# Tuning an antibody Fv against a LytTR domain

The target is a LytTR family transcriptional regulator DNA-binding domain-containing protein from Paenibacillus.

Target sequence: MFLSLTKDVEGKSGFYQIKPDDVLYLSHEDGRVLFHLKNEEYTALGSLKYFYAALNASGYRYEKVDRNTVVNMDNVVLIDQNRGMLYFDEKISPYSKSCTIALTNYRSIVKQIMAINPSLIIN

Starting antibody Fv: VH: EVQLVESGGGLVQPGGSLRLSCAASGYTISDYDMNWVRQAPGKGLEWMGWIYRSSGRTIYADSVKGRFTFSLDTSKSTAYLQMNSLRAEDTAVYYCARDGDGVDIAYWGQGTLVTVSS VL: DIQMTQSPSSLSASVGDRVTITCKASQNVFFKLAWYQQKPGKAPKALIYSISNLQSGVPYRFSGSGSGTDFTLTISSLQPEDFATYYCQQGLYLRDTFGQGTKVEIK

Structure prediction before any mutation:
């Protein structure tokens, strides 16, 4: 399955065909949804709630990890317990993409990722 | 009612191995987390880690990581603690404990004593 | 690791006394703080979770308060069955840590 996304909210970039498997996480910023990939970002109009529901109804495994953040659980590689954060790479650098995990649901969220991701590293 | 019963404790020499059992009843063992907590004689409680439900994923405290292994046998409704390379400082009462509503460590067994001595 | 330090290590009190036990965390644990009671020869029993929420069946004379790094367990009027050791416990992330315990003895 492909998503047709743009790089700007006005659609001037035209459409790019993006696989949901390649998406690391979604965020909500300035009235738009950002789709964060390893080296690129794409946009769509709409809400995190809409894309969360649509992606999971389509057989993908996305979960809310914080107020404005939805992660593709299959792409999480590392949980950093010292910072309460998740990462999509094994080696962390200042340029590594990451998401905070909400404290109210921290253990539950991590347990969901552990259940589906046997390679998850927890430091 | 939730009940946990530890067994398998006893006297063991330093460097030895021992396996503890935790028989669970009153719930489905694979639906909840199982914690292990120990208490050296006259000392406080030390959390040792937990095993996540049916997945078998584990988190260990640093003091036991690499030497102790948690496992579940859902067909026997039993959790296991395998202890290897035992040391005198491992002498303690060992508890298994299940999570509960809002509490990480809610339902406790009665404990089983492990003594590591020459 | 998050360290939990209780004060006092022990105390002597009479039936009817107000007893206060403090617990200090080495870093902010937010609301992830629980209290346990352990009587001699028995397994621990959960009393309070999320700082101030009483477990089912726990008498109202027990209360918890605090925030951030500083937490308090209070017994408003000590009863004979309350002579025990009390532990605080943090569960912020995936690892739990207990305080060293506070023994409450009869005076």
């Amino acid at each position: 399955m492909f998503l047709s996304l743009t790089k700007d909210v006005e659609g001037k970039s035209g459409f790019y065909q993006i696989k949901p498997d390649d998406v690391l996480y979604l965020s909500h910023e300035d009235g738009r949804v950002l789709f964060h990939l390893k080296n690129e970002e794409y946009t769509a109009l709409g809400s995190l709630k809409y894309f969360y529901a649509a992606l999971n109804a389509s057989g993908y495994r996305y979960e809310k990890v914080d107020r404005n953040t939805v992660v593709n659980m299959d792409n999480v590689v590392l949980i950093d317990q010292n910072r309460g954060m998740l990462y999509f790479d094994e080696k962390i650098s200042p340029y590594s993409k990451s998401c905070t995990i909400a404290l109210t649901n921290y253990r539950s969220i991590v347990k969901q990722i552990m259940a589906i991701n046997p390679s998850l590293i927890i430091n | 009612e939730v009940q946990l019963v530890e067994s398998g404790g006893g006297l063991v020499q330093p460097g030895g191995s021992l396996r503890l059992s935790c028989a669970a009843s009153g719930y489905t063992i694979s639906d909840y987390d199982m914690n292990w907590v120990r208490q050296a004689p006259g000392k406080g409680l030390e959390w040792m880690g937990w095993i996540y439900r049916s997945s078998g994923r584990t988190i260990y405290a640093d003091s036991v990581k690499g030497r102790f292994t948690f496992s579940l046998d859902t067909s026997k409704s039993t959790a296991y603690l395998q202890m290897n390379s035992l040391r005198a400082e491992d002498t303690a009462v060992y508890y298994c404990a299940r999570d509960g509503d809002g509490v990480d460590i809610a339902y406790w067994g009665q404990g089983t004593l492990v003594t590591v001595s020459s | 690791d998050i360290q939990m330090t209780q004060s006092p290590s022990s105390l002597s009190a009479s039936v009817g006394d107000r007893v206060t036990i403090t617990c200090k965390a080495s870093q902010n644990v937010f609301f992830k703080l629980a209290w346990y009671q352990q009587k001699p020869g028995k397994a621990p029993k959960a009393l309070i979770y999320s700082i101030s929420n009483l477990q089912s069946g726990v008498p109202y004379r027990f209360s918890g308060s605090g925030s951030g790094t500083d937490f308090t367990l209070t017994i408003s009027s000590l009863q004979p069955e309350d002579f025990a050791t009390y532990y605080c416990q943090q569960g912020l992330y995936l690892r739990d840590t207990f305080g060293q315990g506070t023994k409450v003895e009869i005076k």

The site centres on a helical stretch from target Tyr106 to Ala115. Around it lie strand residue Gly84 and loop residues Gln81 to Arg83, Leu103, Thr104, Pro118, Ile122 and Asn123.

All structures and binding effects here are computed, not measured. Numbering runs sequentially along each chain rather than following an antibody scheme. Each mutant is built on and compared with the parent sequence, the best design so far.

## Mutant 1

Heavy-chain Arg57Leu/Asp99Val is combined with light-chain Gly91Leu/Leu94Thr. The starting antibody has no reliable placement on the target, so the old residues have no assignable contacts.

Predicted affinity is lower. The mutant also lacks a reliable placement, leaving the cause unclear.

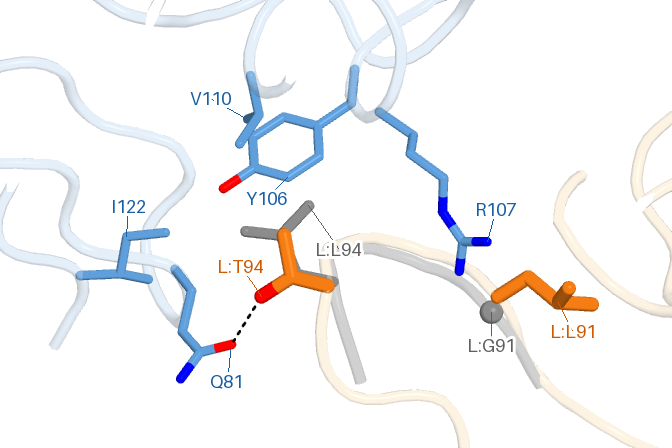
Light-chain Leu94Thr/Gly91Leu with target Gln81, Tyr106 and Arg107, showing old side chains in gray, new ones in orange and target residues in blue. These views use one predicted model apiece and draw its polar contacts as dashes; only those that persist from model to model count as bonds in the text.

## Mutant 2

Heavy-chain Ile59Thr/Asp104Ser and light-chain Leu92Tyr/Tyr93Asn introduce neutral polar groups, again at positions with unknown contacts.

The predicted effect is negative. Docking remains too uncertain to say why.

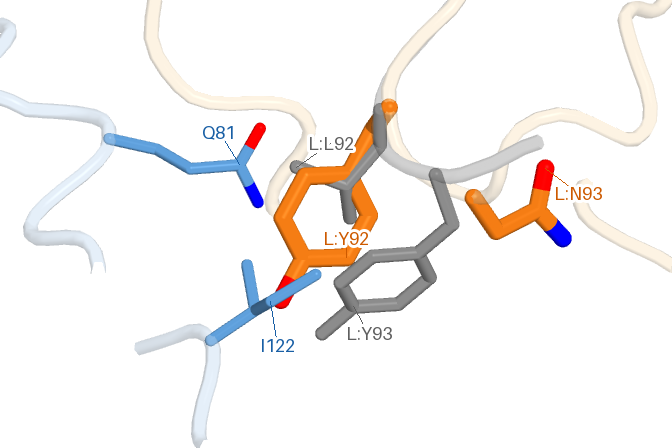
Light-chain Leu92Tyr/Tyr93Asn with target Gln81 and Ile122, the old binder overlaid on the new pose.

## Mutant 3

Heavy-chain Asp99Thr removes a charge from CDR-H3, and light-chain Tyr93Pro removes an aromatic ring from CDR-L3. Neither old residue has a known partner.

The pair is expected to hurt. No dependable pose emerges to explain it, and the starting design remains the parent sequence.

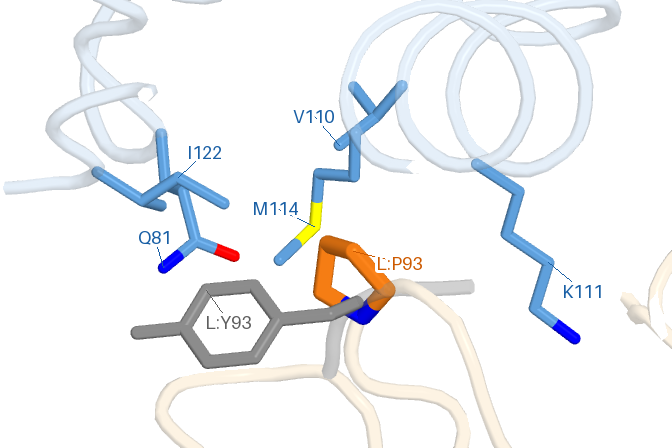
Light-chain Tyr93Pro with target Gln81, Val110 and Met114, the old binder overlaid on the new pose.

## Mutant 4

Heavy-chain Ser55Ala/Asp104Pro replaces polar residues in CDR-H2 and CDR-H3, both without established contacts.

Predicted affinity is much higher, and both mutations carry forward. The antibody now adopts a well-defined pose, yet neither new residue consistently touches the target. Proline restricts the backbone and may preorganize CDR-H3, although its effect cannot be separated from the alanine's.

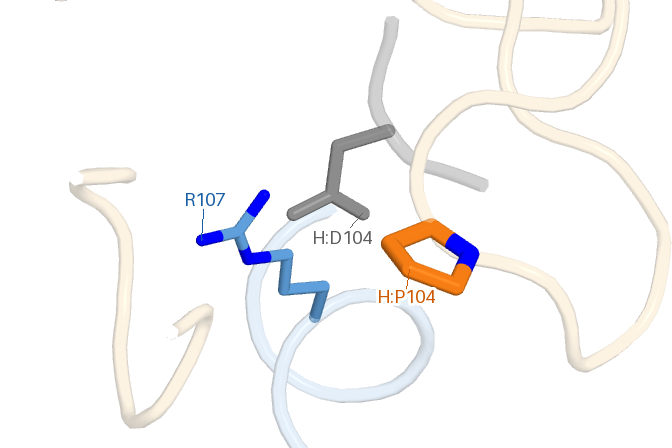
Heavy-chain Asp104Pro with target Arg107.

## Mutant 5

The mutations are heavy-chain Tyr52Asp/Asp99Trp. In the parent sequence, Tyr52 rests against target Lys111 and Asp99 forms a salt bridge with it.

The modelled interaction gets much weaker, and the pose becomes uncertain. Lysine offers both a hydrocarbon stem and a charged tip, so a ring and a carboxylate suit it. Apparently they cannot simply trade places.

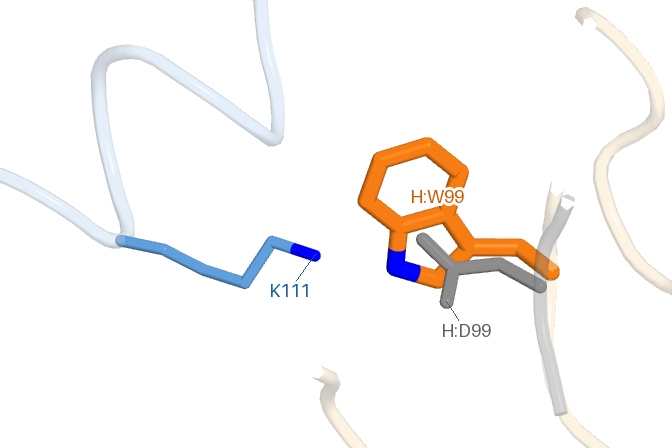
Heavy-chain Asp99Trp with target Lys111, overlaid on the parent's pose.

## Mutant 6

Heavy-chain Tyr52Leu/Asp99Ile alters the same partners of target Lys111, alongside light-chain Phe30Pro/Tyr93Phe. Light-chain Phe30 touches target Leu103. Light-chain Tyr93 nestles among target Gln81 to Gly84, Leu103 and Tyr106, with a backbone hydrogen bond to Arg107.

This mutant comes out far behind in the prediction, with no settled pose. Losing charge pairing and aromatic packing together is a plausible cause.

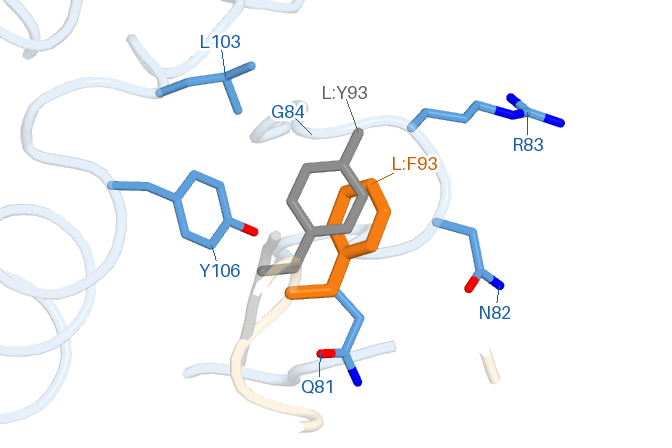
Light-chain Tyr93Phe with target Gln81 to Gly84, Leu103 and Tyr106, overlaid on the parent's pose.

## Mutant 7

Light-chain Phe31Ser/Asp96Gln changes a ring that contacts target Leu103 and a carboxylate that pairs with target Arg107.

Predicted affinity is lower. Ser31 makes no lasting contact, and Gln96 only grazes the arginine. Light-chain Lys32 loses its packing and hydrogen bond with target Leu103, and light-chain Tyr93 leaves target Asn82. Heavy-chain Arg57 gains a hydrogen bond to the target Leu120 backbone, seemingly too little to replace the hydrophobic cover and salt bridge.

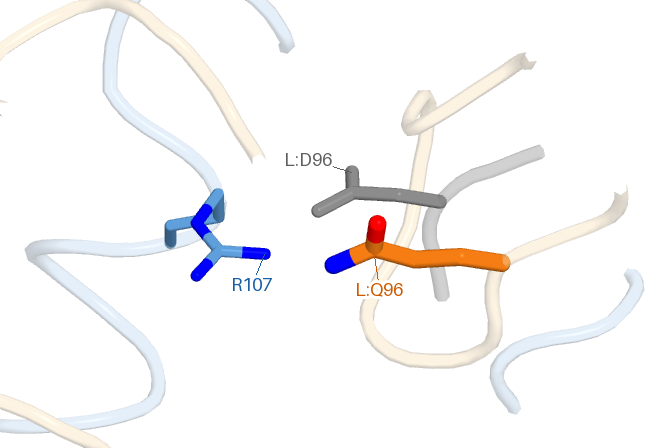
Light-chain Asp96Gln with target Arg107.

## Mutant 8

Heavy-chain Asp33His/Tyr52Arg accompanies light-chain Phe30Tyr/Tyr93Phe. Heavy-chain Asp33 forms a salt bridge with target Lys111, which Tyr52 also touches. Both light-chain rings contact target Leu103.

The predicted effect is strongly negative, and the placement is no longer trustworthy. Removing an acid while adding a positive charge probably disfavors the lysine, though the ring changes may contribute.

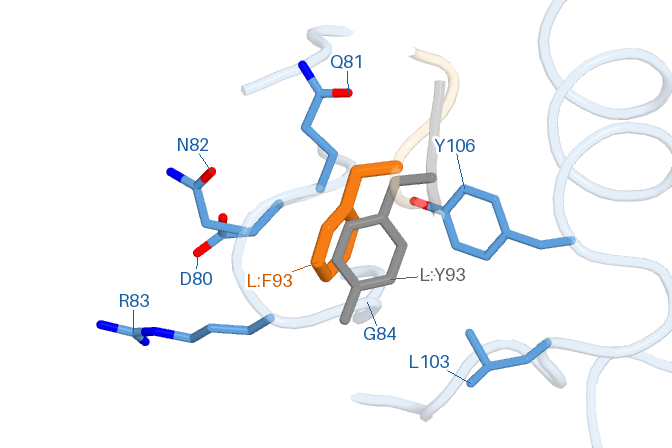
Light-chain Tyr93Phe with target Asp80 to Gly84, Leu103 and Tyr106, overlaid on the parent's pose.

## Mutant 9

Heavy-chain Tyr52Lys replaces the ring against target Lys111. Light-chain Arg95Pro replaces a residue that just brushes target Gln81 and Arg107.

These changes are expected to hurt badly, and they leave the pose unresolved. The new lysine gives up the ring's flat surface and may repel target Lys111, while proline could distort CDR-L3.

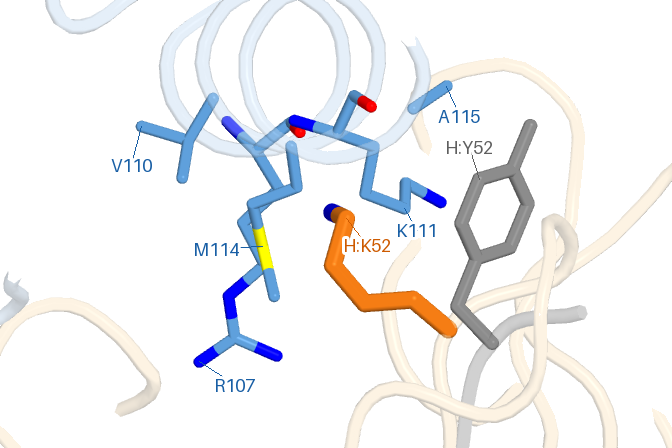
Heavy-chain Tyr52Lys with target Arg107, Lys111 and Met114, overlaid on the parent's pose.

## Mutant 10

Heavy-chain Asp33Thr/Asp99Pro substitutes the aspartates that form salt bridges with target Lys111.

Predicted affinity is much lower, with no clear docking position. The lysine probably needs negative charge nearby, and neither replacement supplies it.

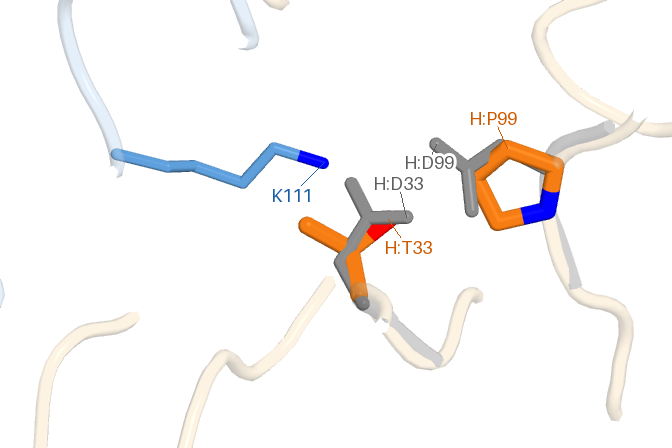
Heavy-chain Asp33Thr/Asp99Pro with target Lys111, overlaid on the parent's pose.

## Mutant 11

Heavy-chain Ser30Asp/Gly56Asn/Arg57Thr is joined by light-chain Gly91Ala. Heavy-chain Ser30 and Gly56 have no regular contacts, while Arg57 lies against target Met114 and hydrogen-bonds to the Met114 and Asn117 backbones. Light-chain Gly91 skims target Arg107.

The modelled interaction gets much stronger, making this the parent sequence. Heavy-chain Thr57 now sits against target Lys111, Met114 and Ala115, Asn56 grazes Met114, and Asp30 stays free. Light-chain Ala91 still only skims target Arg107.

Elsewhere, heavy-chain Trp50 shifts from target Met114 to Lys111, heavy-chain Ile59 reaches Met114, and light-chain Leu94 gains a backbone hydrogen bond to target Gln81. Compact threonine may let CDR-H2 fit the helix more snugly, but no mutant tests it alone.

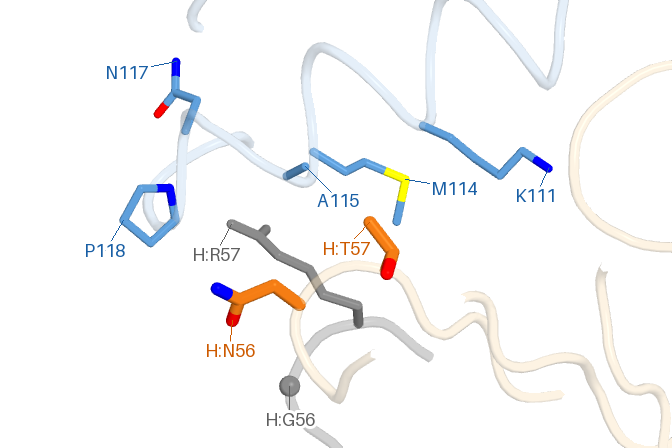
Heavy-chain Gly56Asn/Arg57Thr with target Lys111, Met114, Ala115 and Asn117.

## Mutant 12

Heavy-chain Gly100Lys and light-chain Ser52Glu add charges at positions that have no persistent target contact.

The pair comes out ahead in the prediction and enters the parent sequence. Neither new residue engages the target, but heavy-chain Asp101 now meets target Arg107 and Ser108 and forms a salt bridge with Lys111. The benefit may be indirect, through a repositioned CDR-H3.

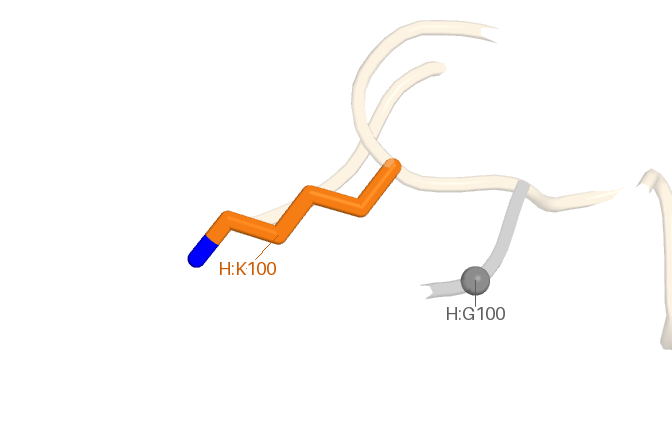
Heavy-chain Gly100Lys, the old binder overlaid on the new pose, with no target residue close enough to draw.

## Mutant 13

Heavy-chain Asp101Gln changes that new partner of target Lys111, together with light-chain Phe31Leu/Tyr93Trp/Leu94Gln. Light-chain Phe31 and Tyr93 both touch target Leu103. Light-chain Leu94 lies among target Gln81, Tyr106, Arg107, Val110 and Ile122.

The predicted effect is strongly negative, and the model cannot place the antibody reliably. Likely costs include the missing salt bridge, a polar amide in a largely hydrophobic patch, and crowding by tryptophan.

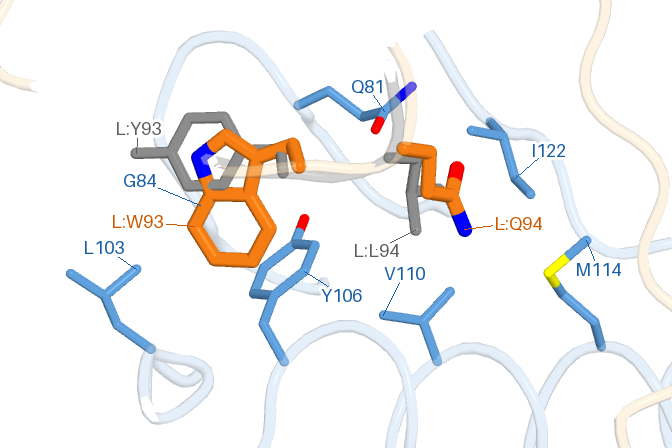
Light-chain Tyr93Trp/Leu94Gln with target Gln81, Leu103, Tyr106, Val110 and Ile122, overlaid on the parent's pose.

## Mutant 14

Heavy-chain Tyr52Gln/Gly102Leu comes with light-chain Ala91Gly/Tyr93Leu. Heavy-chain Tyr52 contacts target Lys111, and light-chain Tyr93 contacts target Gln81, Gly84, Leu103 and Tyr106. Heavy-chain Gly102 and light-chain Ala91 lightly touch target Arg107.

The modelled interaction gets far weaker and loses its defined pose. Removing both tyrosines probably sacrifices well-fitted packing, although the other mutations could matter too.

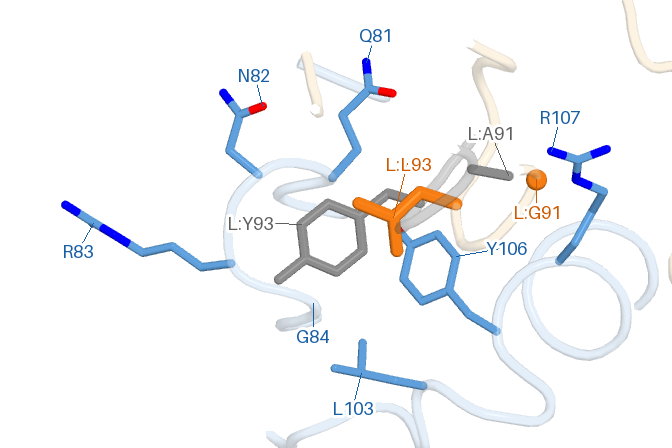
Light-chain Ala91Gly/Tyr93Leu with target Gln81 to Gly84, Leu103, Tyr106 and Arg107.

## Mutant 15

Heavy-chain Tyr52Leu/Pro104Asn/Ala106Gly is paired with light-chain Ala91Gly. Heavy-chain Tyr52 leans on target Lys111, while Pro104 and Ala106 have no stable contacts. Light-chain Ala91 grazes target Arg107.

Predicted affinity is far lower, and the pose is doubtful. Leucine may be a poor substitute for the ring, and losing proline while adding glycines could loosen the loops.

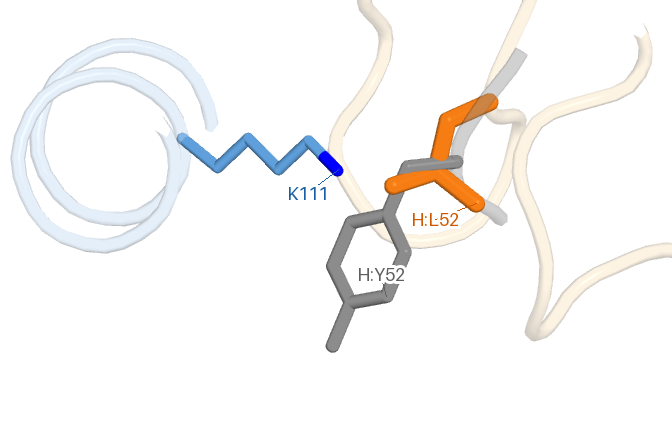
Heavy-chain Tyr52Leu with target Lys111.

## Mutant 16

Heavy-chain Asp101Tyr replaces the acid that touches target Arg107 and Ser108 and pairs with Lys111. Light-chain Phe30Trp enlarges a ring on target Leu103.

The combination is expected to hurt. Light-chain Trp30 keeps its contact, whereas heavy-chain Tyr101 has no lasting one. The lost salt bridge is therefore the likelier cause.

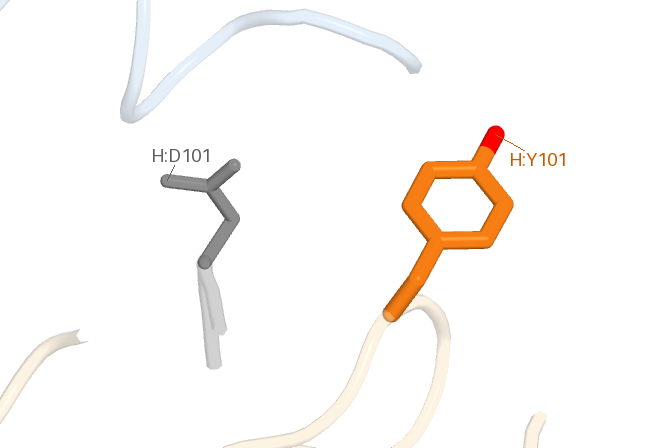
Heavy-chain Asp101Tyr, the old binder overlaid on the new pose, with no target residue close enough to draw.

## The resulting design

Mutant 12 is the best overall, with a confidently modelled interface and much higher predicted affinity than the start. It carries heavy-chain Ser30Asp/Ser55Ala/Gly56Asn/Arg57Thr/Gly100Lys/Asp104Pro and light-chain Ser52Glu/Gly91Ala.

Final sequence: VH: EVQLVESGGGLVQPGGSLRLSCAASGYTIDDYDMNWVRQAPGKGLEWMGWIYRSANTTIYADSVKGRFTFSLDTSKSTAYLQMNSLRAEDTAVYYCARDKDGVPIAYWGQGTLVTVSS VL: DIQMTQSPSSLSASVGDRVTITCKASQNVFFKLAWYQQKPGKAPKALIYSIENLQSGVPYRFSGSGSGTDFTLTISSLQPEDFATYYCQQALYLRDTFGQGTKVEIK

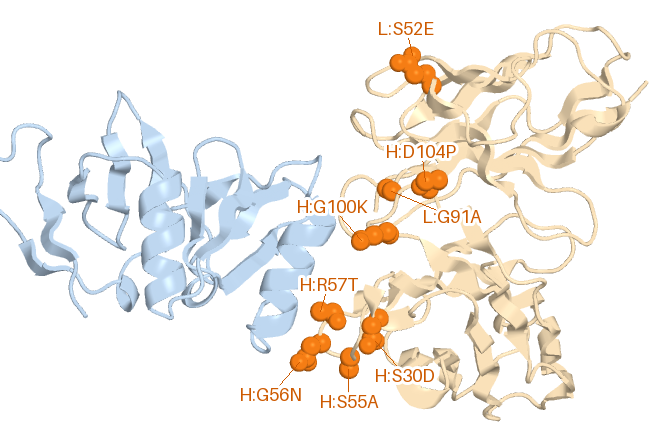
The final complex, with the target pale blue, the binder pale orange and side chains that differ from the start as orange spheres.

## What this target wants

The predictions favor acids and aromatic rings around the target's basic helix residues. Heavy-chain Asp33 and Asp101 pair with target Lys111, while heavy-chain Trp50 and Tyr52 pack against it. Light-chain Asp96 pairs with target Arg107. Further along the helix, compact heavy-chain Thr57 and hydrophobic Ile59 cover target Met114.

Target Leu103 draws packing from light-chain Phe30, Phe31, Lys32, Leu92 and Tyr93, with Lys32 also hydrogen-bonding to its backbone. Light-chain Tyr93 reaches target Gln81, Gly84 and Tyr106 as well. Light-chain Leu94 supplies an aliphatic side chain for target Val110 and Ile122, and light-chain Arg95 hydrogen-bonds to the target Asn123 backbone.

Because mutations always come in groups, individual preferences remain inferences. The predictions favor keeping heavy-chain Pro104, which may shape its loop, and heavy-chain Asp99, although its earlier salt bridge is not among the final contacts. They argue against neutralizing the interface aspartates, putting positive charge at heavy-chain position 52, or replacing heavy-chain Tyr52 or light-chain Tyr93 even with similar residues.